# Substitutions in an 82-residue minibinder against an N-acetyltransferase domain-containing protein

Target sequence: MIKFISADDVLPLRNTILREGRLTLDECRFKGDDGESAFHLGYYAGDELVCVASFHLQQHPEFEGAGYQLRGMATAATYQGKGIGNQLVNFAIVYMRGQKVNYVWCNARKVAAKFYASLGFEIISEEFDIPGIGPHYVMYLKIQ

Starting binder sequence: NEREELKDFILDLEDELERKAENKEALQKMDVKKWAENIERLYQYGKKFENKRIYNILEYLKKYGSEEIKKKTEEALKKLSQ

Folding the sequences together gives this model.
Amino acid sequence: MIKFISADDVLPLRNTILREGRLTLDECRFKGDDGESAFHLGYYAGDELVCVASFHLQQHPEFEGAGYQLRGMATAATYQGKGIGNQLVNFAIVYMRGQKVNYVWCNARKVAAKFYASLGFEIISEEFDIPGIGPHYVMYLKIQ
Amino acid sequence: NEREELKDFILDLEDELERKAENKEALQKMDVKKWAENIERLYQYGKKFENKRIYNILEYLKKYGSEEIKKKTEEALKKLSQ
Repeated sequence: MIKFISADDVLPLRNTILREGRLTLDECRFKGDDGESAFHLGYYAGDELVCVASFHLQQHPEFEGAGYQLRGMATAATYQGKGIGNQLVNFAIVYMRGQKVNYVWCNARKVAAKFYASLGFEIISEEFDIPGIGPHYVMYLKIQ
Repeated sequence: NEREELKDFILDLEDELERKAENKEALQKMDVKKWAENIERLYQYGKKFENKRIYNILEYLKKYGSEEIKKKTEEALKKLSQ
């Protein structure tokens, strides 16, 4: 079951999956998590929150119209490889289409590029590094 | 408190660097005065607190910053290692 969740609800999985459990929950916040247009999604397996993603209204310089940045995509280890992330991102795309959003983009870790490509995202940048977390691509999906 | 101030400062710097990271030219054109001040603040916090994210930012600036930013970053890292 996919639900809209709070900015606070995403933090445990962000920590466990993206930060190896090494931060405080508060340190797992992104600037903009509490923005008025920001939204957060969670996938529940029974009562367990097993996948999260956050969406910030943030245009990319190369594109016009309303754009969201996908941030903090994290799936619990025992639930990875089961299509859960695909379901959550597809739900977000349908939601954003209804909100007349024109595109979604992300700074995709290189190792996750195939996941985003399977959803129709395209690489639009050369490879680049982000502080402390290594190589990435910007990946983009037009919402039609 | 000072730990919370450091956390917010790190978040701001990480957000700014992430926004520029795909464009090496944008990293090279970062304001030298502003980033010299940021580096000095990171140095002052790094003297007081063990925080790996301070070093992640400084190492990134050393690698991708303009020559003046690299120089100031190297000075800060050298002082922190003493």

The site on the target combines a charged patch (Arg19, Arg22, Asp26, Glu27, Arg29, Lys31 and Arg71) with a largely nonpolar stretch from Phe128 to Gly132, broken by Asp129 and adjoined by Val138. The binder meets it mainly through helices 1 and 4. All structures and outcomes here are computed, and none has been checked by experiment.

Each design carries substitutions in the binder and is compared with the reference, the best design up to that point.

## Helix 1 and the loop that follows it

Design 1 changes glutamate 22 to proline, tyrosine 45 to phenylalanine and lysine 52 to glutamate. Only Glu22 has steady target contacts: it hydrogen-bonds to His60 and lies against Phe128 and Val138, close to the like-charged Glu62. The predicted effect is positive, and this design becomes the reference. Pro22 keeps the nonpolar contacts and Glu52 forms a salt bridge with target Arg22, although binder Lys7 loses its bridge to Asp26. Relief of charge repulsion and the new ion pair may both contribute.

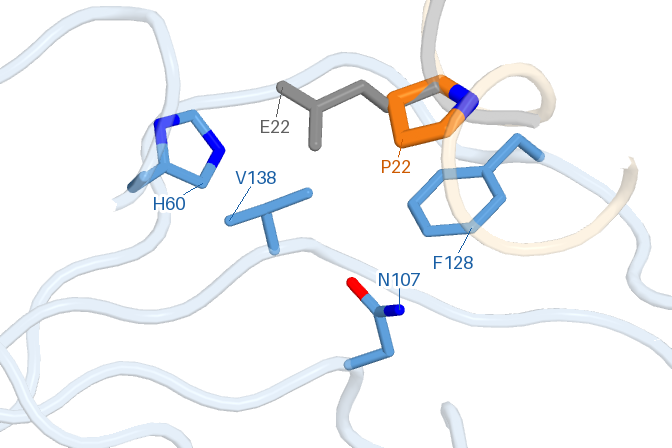
Glutamate 22 to proline near target His60, Phe128 and Val138, with the old side chain gray, the new one orange and target residues blue. Each close-up shows one of several predicted models, with close polar atoms joined by dashes; a bond that most other predictions lack is treated as absent in the text.

Design 2 changes leucine 11, which grazes target Arg29, to isoleucine, and glutamate 14, which has no steady partner, to leucine. It outperforms the reference in silico and replaces it. Ile11 rests on target Lys31 and Leu14 on Pro131, plausibly burying more nonpolar surface. Elsewhere, binder Asn51 and Arg53 gain contacts with target Glu27, while binder Glu18 loses a hydrogen bond to Asn107.

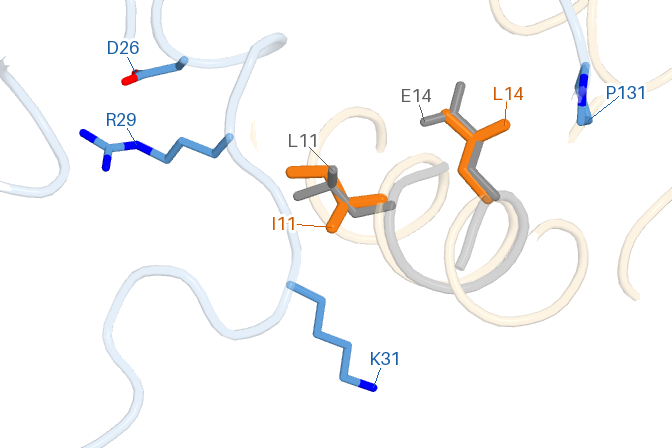
Leucine 11 to isoleucine and glutamate 14 to leucine, with target Arg29, Lys31 and Pro131.

Design 3 changes glutamate 4 to alanine, alanine 21 to valine and proline 22 to tyrosine. Glu4 sits near the target's like-charged Asp26, while Ala21 and Pro22 both touch its Phe128. The design scores far below the reference and cannot be placed reliably on the target. Larger side chains may crowd Phe128, but no new contacts are available to confirm this.

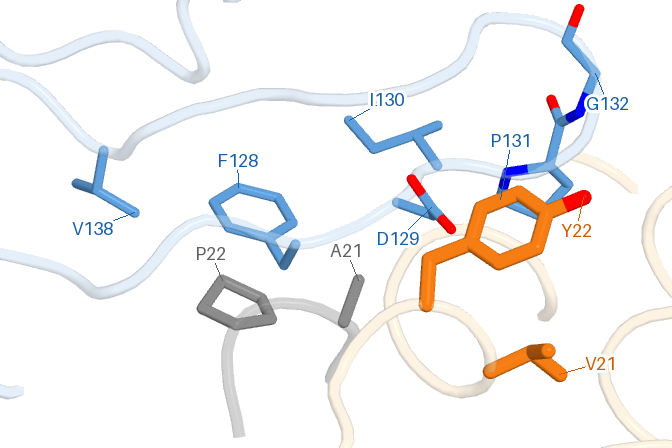
Proline 22 to tyrosine and alanine 21 to valine, overlaid on the reference pose by target Phe128 and Val138.

## Helix 4 and the target's Asp129–Gly132 stretch

Design 4 changes proline 22 to glutamine, arginine 53 to serine and tyrosine 60 to tryptophan. On the target, Pro22 touches Phe128 and Val138, Arg53 touches Leu23 and Glu27, and Tyr60 covers Asp129 to Pro131, hydrogen-bonding to the Asp129 backbone. The predicted effect is strongly negative. Gln22 adds a hydrogen bond to target His60, but Ser53 loses contact, Trp60 misses Ile130, and binder Lys63 no longer pairs with Asp129. The larger ring may fit this stretch poorly.

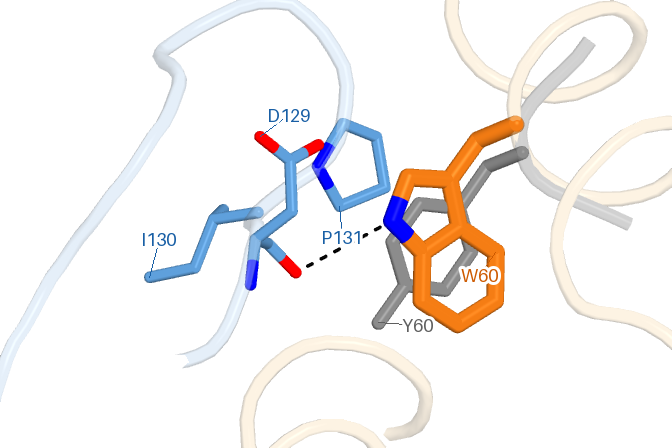
Tyrosine 60 to tryptophan beside target Asp129, Ile130 and Pro131.

Design 5 changes leucine 14 to proline, asparagine 51 to aspartate and tyrosine 60 to leucine. Leu14 and Tyr60 share target Pro131, and Asn51 hydrogen-bonds to target Glu27. It underperforms badly in silico, with no dependable binding mode. Proline could disrupt helix 1, aspartate could repel Glu27, and leucine lacks the tyrosine's ring and hydroxyl.

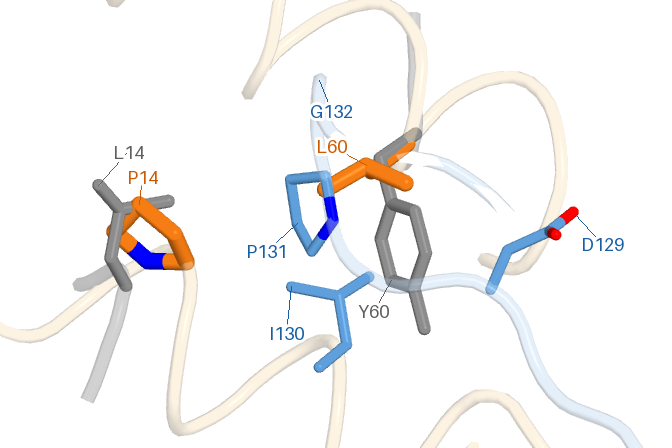
Tyrosine 60 to leucine and leucine 14 to proline, overlaid on the reference pose by target Asp129 to Gly132.

Design 6 changes glutamate 18 to methionine, glutamate 52 to isoleucine and tyrosine 64 to glutamate. The old residues pair with target Arg71, pair with target Arg22 and hydrogen-bond to target Asp129, respectively. The result falls far below the reference. Met18 still touches Ile130, but both salt bridges disappear and Glu64 puts a negative charge beside Asp129. Poorer charge matching is the likely cause, despite binder Lys7 regaining its bridge to Asp26.

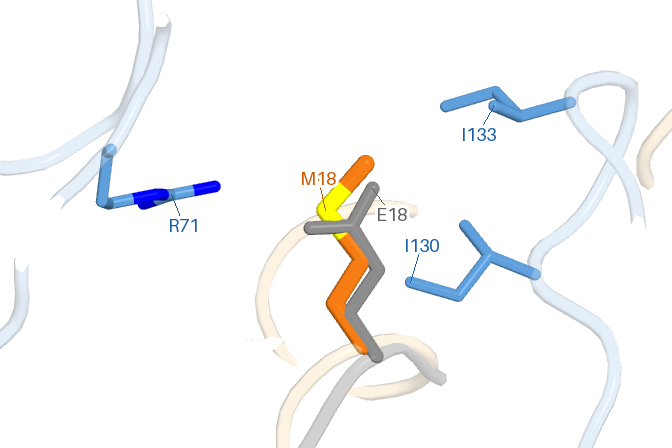
Glutamate 18 to methionine near target Arg71, Ile130 and Ile133.

Design 7 changes glutamate 52 to isoleucine, asparagine 56 to aspartate and tyrosine 60 to phenylalanine. Their target partners are Arg22, Gly132 and Asp129 to Pro131, in that order. The predicted effect is negative. Asp56 gains a salt bridge with target Arg19, and Phe60 keeps the ring contacts. That gain apparently cannot offset losing the Arg22 bridge and the hydrogen bond to the Asp129 backbone.

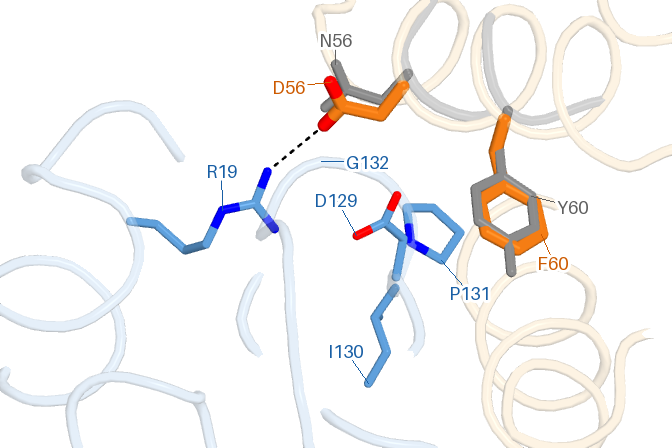
Tyrosine 60 to phenylalanine and asparagine 56 to aspartate, with target Arg19 and Asp129 to Gly132.

## The target's Asp26–Glu27 patch and Pro131 loop

Design 8 changes lysine 7 to valine, lysine 33 to glutamate and glutamate 50 to lysine. Lys7 leans on target Asp26 without a salt bridge, and the other two have no steady partners. This design scores above the reference and takes its place. Val7 touches both Asp26 and Glu27, while Glu33 and Lys50 make no lasting contact. A compact side chain may sit better here, although the charge swaps could act indirectly.

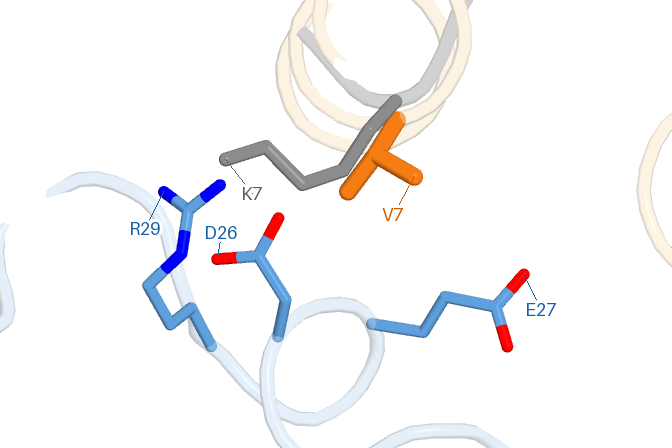
Lysine 7 to valine beside target Asp26, Glu27 and Arg29.

Design 9 changes arginine 3, which has no steady partner, to leucine, and valine 7, which rests on target Asp26 and Glu27, to tyrosine. The predicted effect is severely negative, and the binder's placement becomes uncertain. Tyrosine may be too bulky, though the loss of Arg3 could also matter.

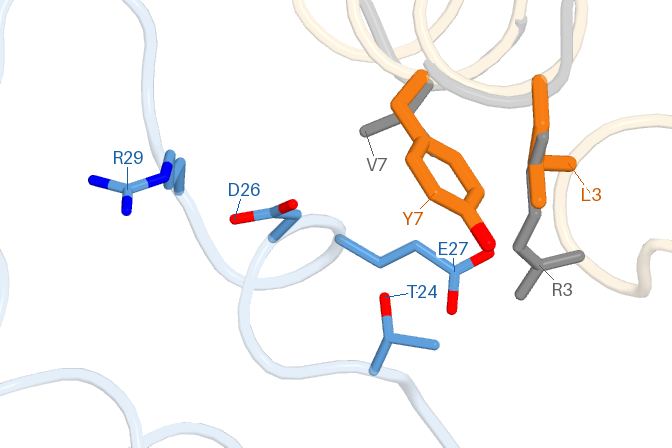
Valine 7 to tyrosine and arginine 3 to leucine near target Thr24, Asp26, Glu27 and Arg29.

Design 10 changes glutamate 52 to glutamine, asparagine 56 to glutamate and tyrosine 64 to lysine. On the target, Glu52 now bridges both Arg19 and Arg22, Asn56 touches Gly132, and Tyr64 hydrogen-bonds to Asp129. It underperforms the reference in silico. Glu56 picks up target Arg19, but Gln52 only brushes the arginines and Lys64 hardly reaches Asp129. The new ion pair seems a poor exchange for the lost contacts.

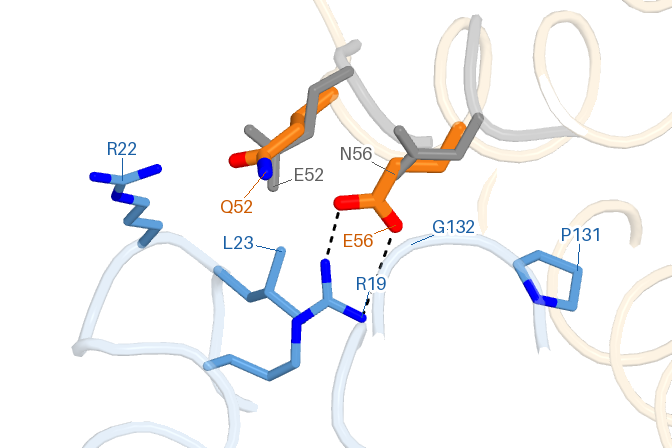
Asparagine 56 to glutamate and glutamate 52 to glutamine, with target Arg19, Arg22 and Gly132.

Design 11 changes valine 7, next to target Asp26 and Glu27, to leucine, and tyrosine 60, over target Asp129 to Pro131, to phenylalanine. It scores below the reference. Both new residues keep those neighbors, but the hydrogen bond to the Asp129 backbone is gone, and binder Ile11 leaves Arg29. Together with design 7, this suggests a role for the tyrosine hydroxyl, although neither design isolates it.

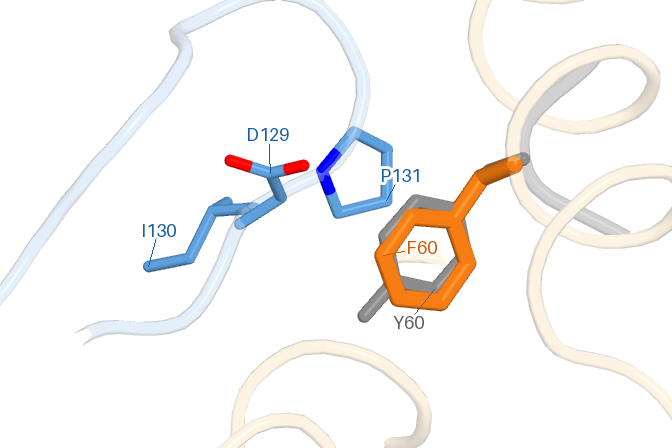
Tyrosine 60 to phenylalanine against target Asp129, Ile130 and Pro131.

Design 12 changes arginine 3, without a steady partner, to histidine, and leucine 17, which lies on target Pro131, to alanine. In silico it underperforms by a wide margin, and no reliable complex emerges. Alanine probably leaves Pro131 less well covered, though Arg3 is again replaced too.

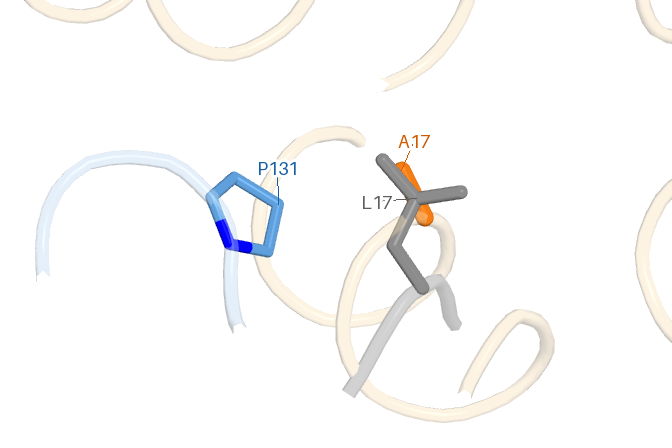
Leucine 17 to alanine, overlaid on the reference pose beside target Pro131.

## The target's Arg19, Leu23 and Glu27, and other helix contacts

Design 13 changes arginine 19 to serine and arginine 53 to glutamine. Binder Arg19 hydrogen-bonds to target Gln58. Arg53 touches target Leu23, hydrogen-bonds to the Glu27 backbone and sits near the target's like-charged Arg19. The predicted effect is neutral, so the reference stays. Ser19 loses contact, while Gln53 keeps Leu23 and hydrogen-bonds to target Arg19. Either the old hydrogen bonds matter little, or gains and losses cancel.

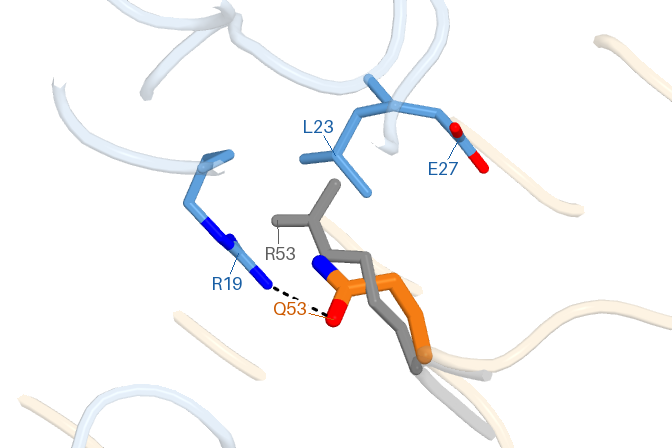
Arginine 53 to glutamine among target Arg19, Leu23 and Glu27.

Design 14 changes glutamate 4, now without a steady partner, to arginine, and arginine 53, beside target Leu23 and Glu27, to leucine. It scores about level with the reference and is not carried forward. Arg4 makes no lasting contact, and Leu53 lies against both Leu23 and Glu27. Position 53 therefore appears not to need a charge.

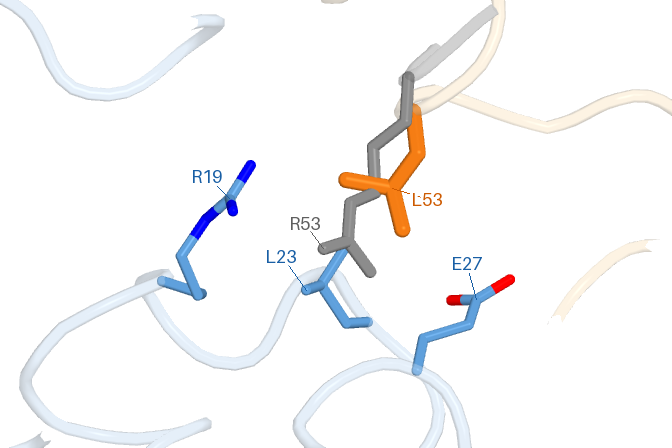
Arginine 53 to leucine among target Arg19, Leu23 and Glu27.

Design 15 changes valine 7 to alanine, glutamate 18 to aspartate and arginine 53 to lysine. On the target, Val7 touches Asp26 and Glu27, Glu18 touches Arg71 and Ile130, and Arg53 touches Leu23 and Glu27. The design scores far below the reference. Ala7 loses contact, Asp18 keeps Arg71 but misses Ile130, and Lys53 leaves Leu23. Binder Asp15 also loses its Arg71 bridge. The smaller side chains probably loosen the fit at several points.

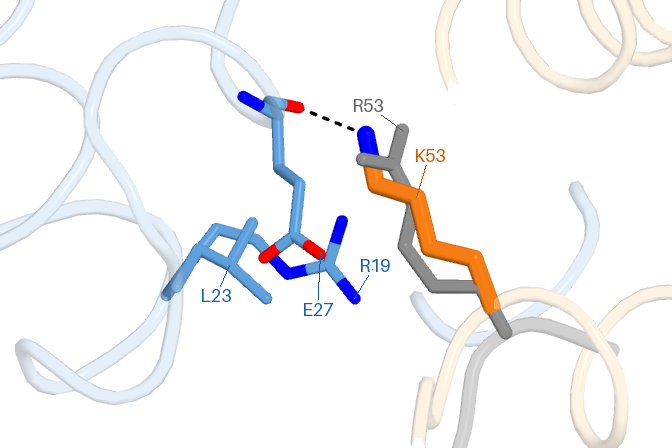
Arginine 53 to lysine among target Arg19, Leu23 and Glu27.

Design 16 changes alanine 21, against target Phe128, to leucine, and lysine 63, paired with target Asp129, to glutamine. The predicted effect is strongly negative, leaving no trustworthy model of the complex. Leucine may crowd Phe128, as suspected for valine in design 3, and glutamine cannot form the salt bridge.

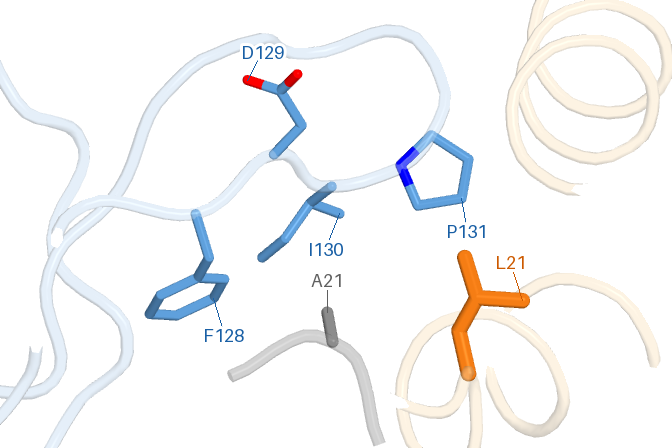
Alanine 21 to leucine, overlaid on the reference pose by target Phe128 to Pro131.

Design 17 changes aspartate 12, paired with target Lys31, to arginine, and arginine 53, beside target Leu23 and Glu27, to glutamate. It underperforms the reference in silico. Glu53 bridges to target Arg19 but gives up Leu23 and Glu27, and Arg12 finds no partner. These losses seem to outweigh the new ion pair.

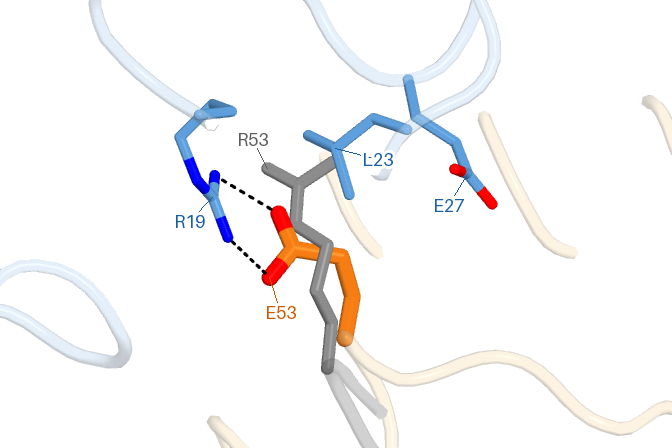
Arginine 53 to glutamate among target Arg19, Leu23 and Glu27.

## The target's Lys31, Arg71 and Phe128

Design 18 changes isoleucine 11 to glutamine, glutamate 18 to tyrosine and proline 22 to isoleucine. On the target, Ile11 rests on Arg29 and Lys31, Glu18 on Arg71 and Ile130, and Pro22 on Phe128 and Val138. The result is far below the reference. Ile22 keeps its neighbors and Tyr18 reaches Pro131, but Tyr18 cannot form the Arg71 salt bridge and Gln11 makes only glancing contact. Binder Val7 also leaves Asp26, suggesting that helix 1 sits less snugly.

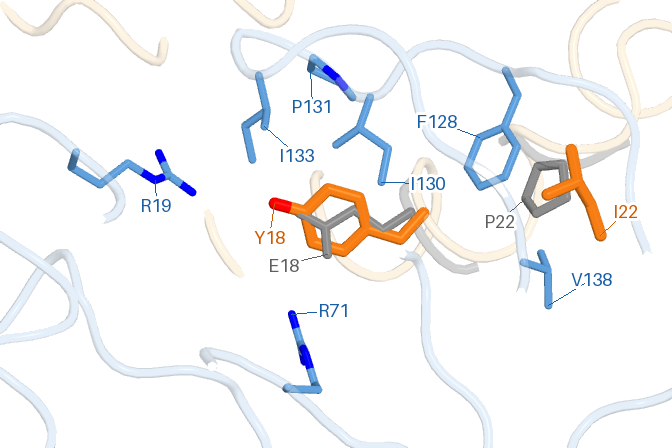
Glutamate 18 to tyrosine and proline 22 to isoleucine, with target Arg71, Phe128, Ile130 and Val138.

Design 19 changes arginine 3 to tyrosine, aspartate 15 to glutamate and alanine 21 to glycine. Arg3 has no steady partner, Asp15 touches target Lys31 and pairs with Arg71, and Ala21 touches target Phe128. It underperforms sharply in silico and has no well-defined position on the target. Glycine may destabilize the helix and glutamate may be too long, but the contributions cannot be separated.

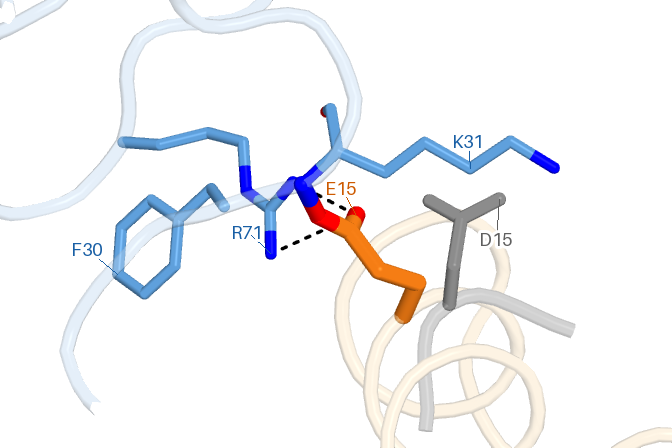
Aspartate 15 to glutamate near target Phe30, Lys31 and Arg71.

## The interface as a whole

The best design overall is design 8, which also carries the substitutions of designs 1 and 2. It scores far above the starting binder, and its interface is predicted with confidence.

Final binder sequence: NEREELVDFIIDLLDELERKAPNKEALQKMDVEKWAENIERLYQFGKKFKNERIYNILEYLKKYGSEEIKKKTEEALKKLSQ

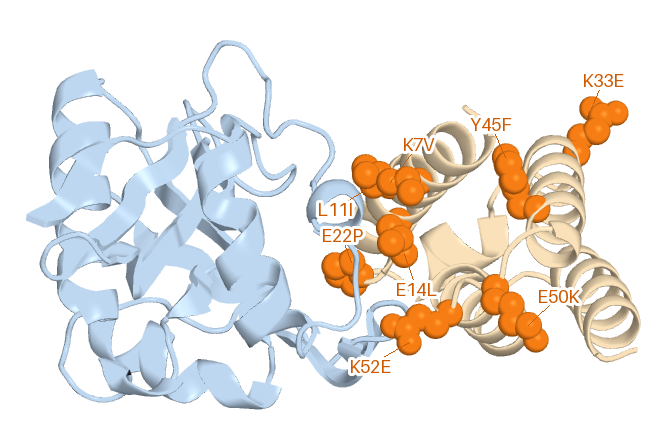
The final complex, with the target pale blue, the binder pale orange and side chains that differ from the start as orange spheres.

Because substitutions always come in groups, preferences at single positions are inferences. Over the target's Phe128 to Pro131, the predictions favor closely fitted nonpolar side chains: binder Leu14 and Leu17 on Pro131, and the small Ala21 and Pro22 on Phe128. They also favor binder Tyr60, with both ring and hydroxyl, and Lys63 and Tyr64 as partners for target Asp129.

On the charged patch, the predictions favor acidic binder residues: Asp8 for target Arg29, Asp12 for Lys31, Asp15 and Glu18 for Arg71, and Glu52 for Arg19 and Arg22. Binder Val7 and Ile11 supply compact nonpolar contacts alongside. Binder position 53 accepts arginine, glutamine or leucine, each of which touches target Leu23, and positions 4 and 19 also appear tolerant.

The predictions argue against proline or glycine within helix 1, a change of size at binder positions 7 or 21, loss of the long acidic side chain at 18, and an acid facing target Asp129. They also disfavor trading established contacts for a new salt bridge to target Arg19.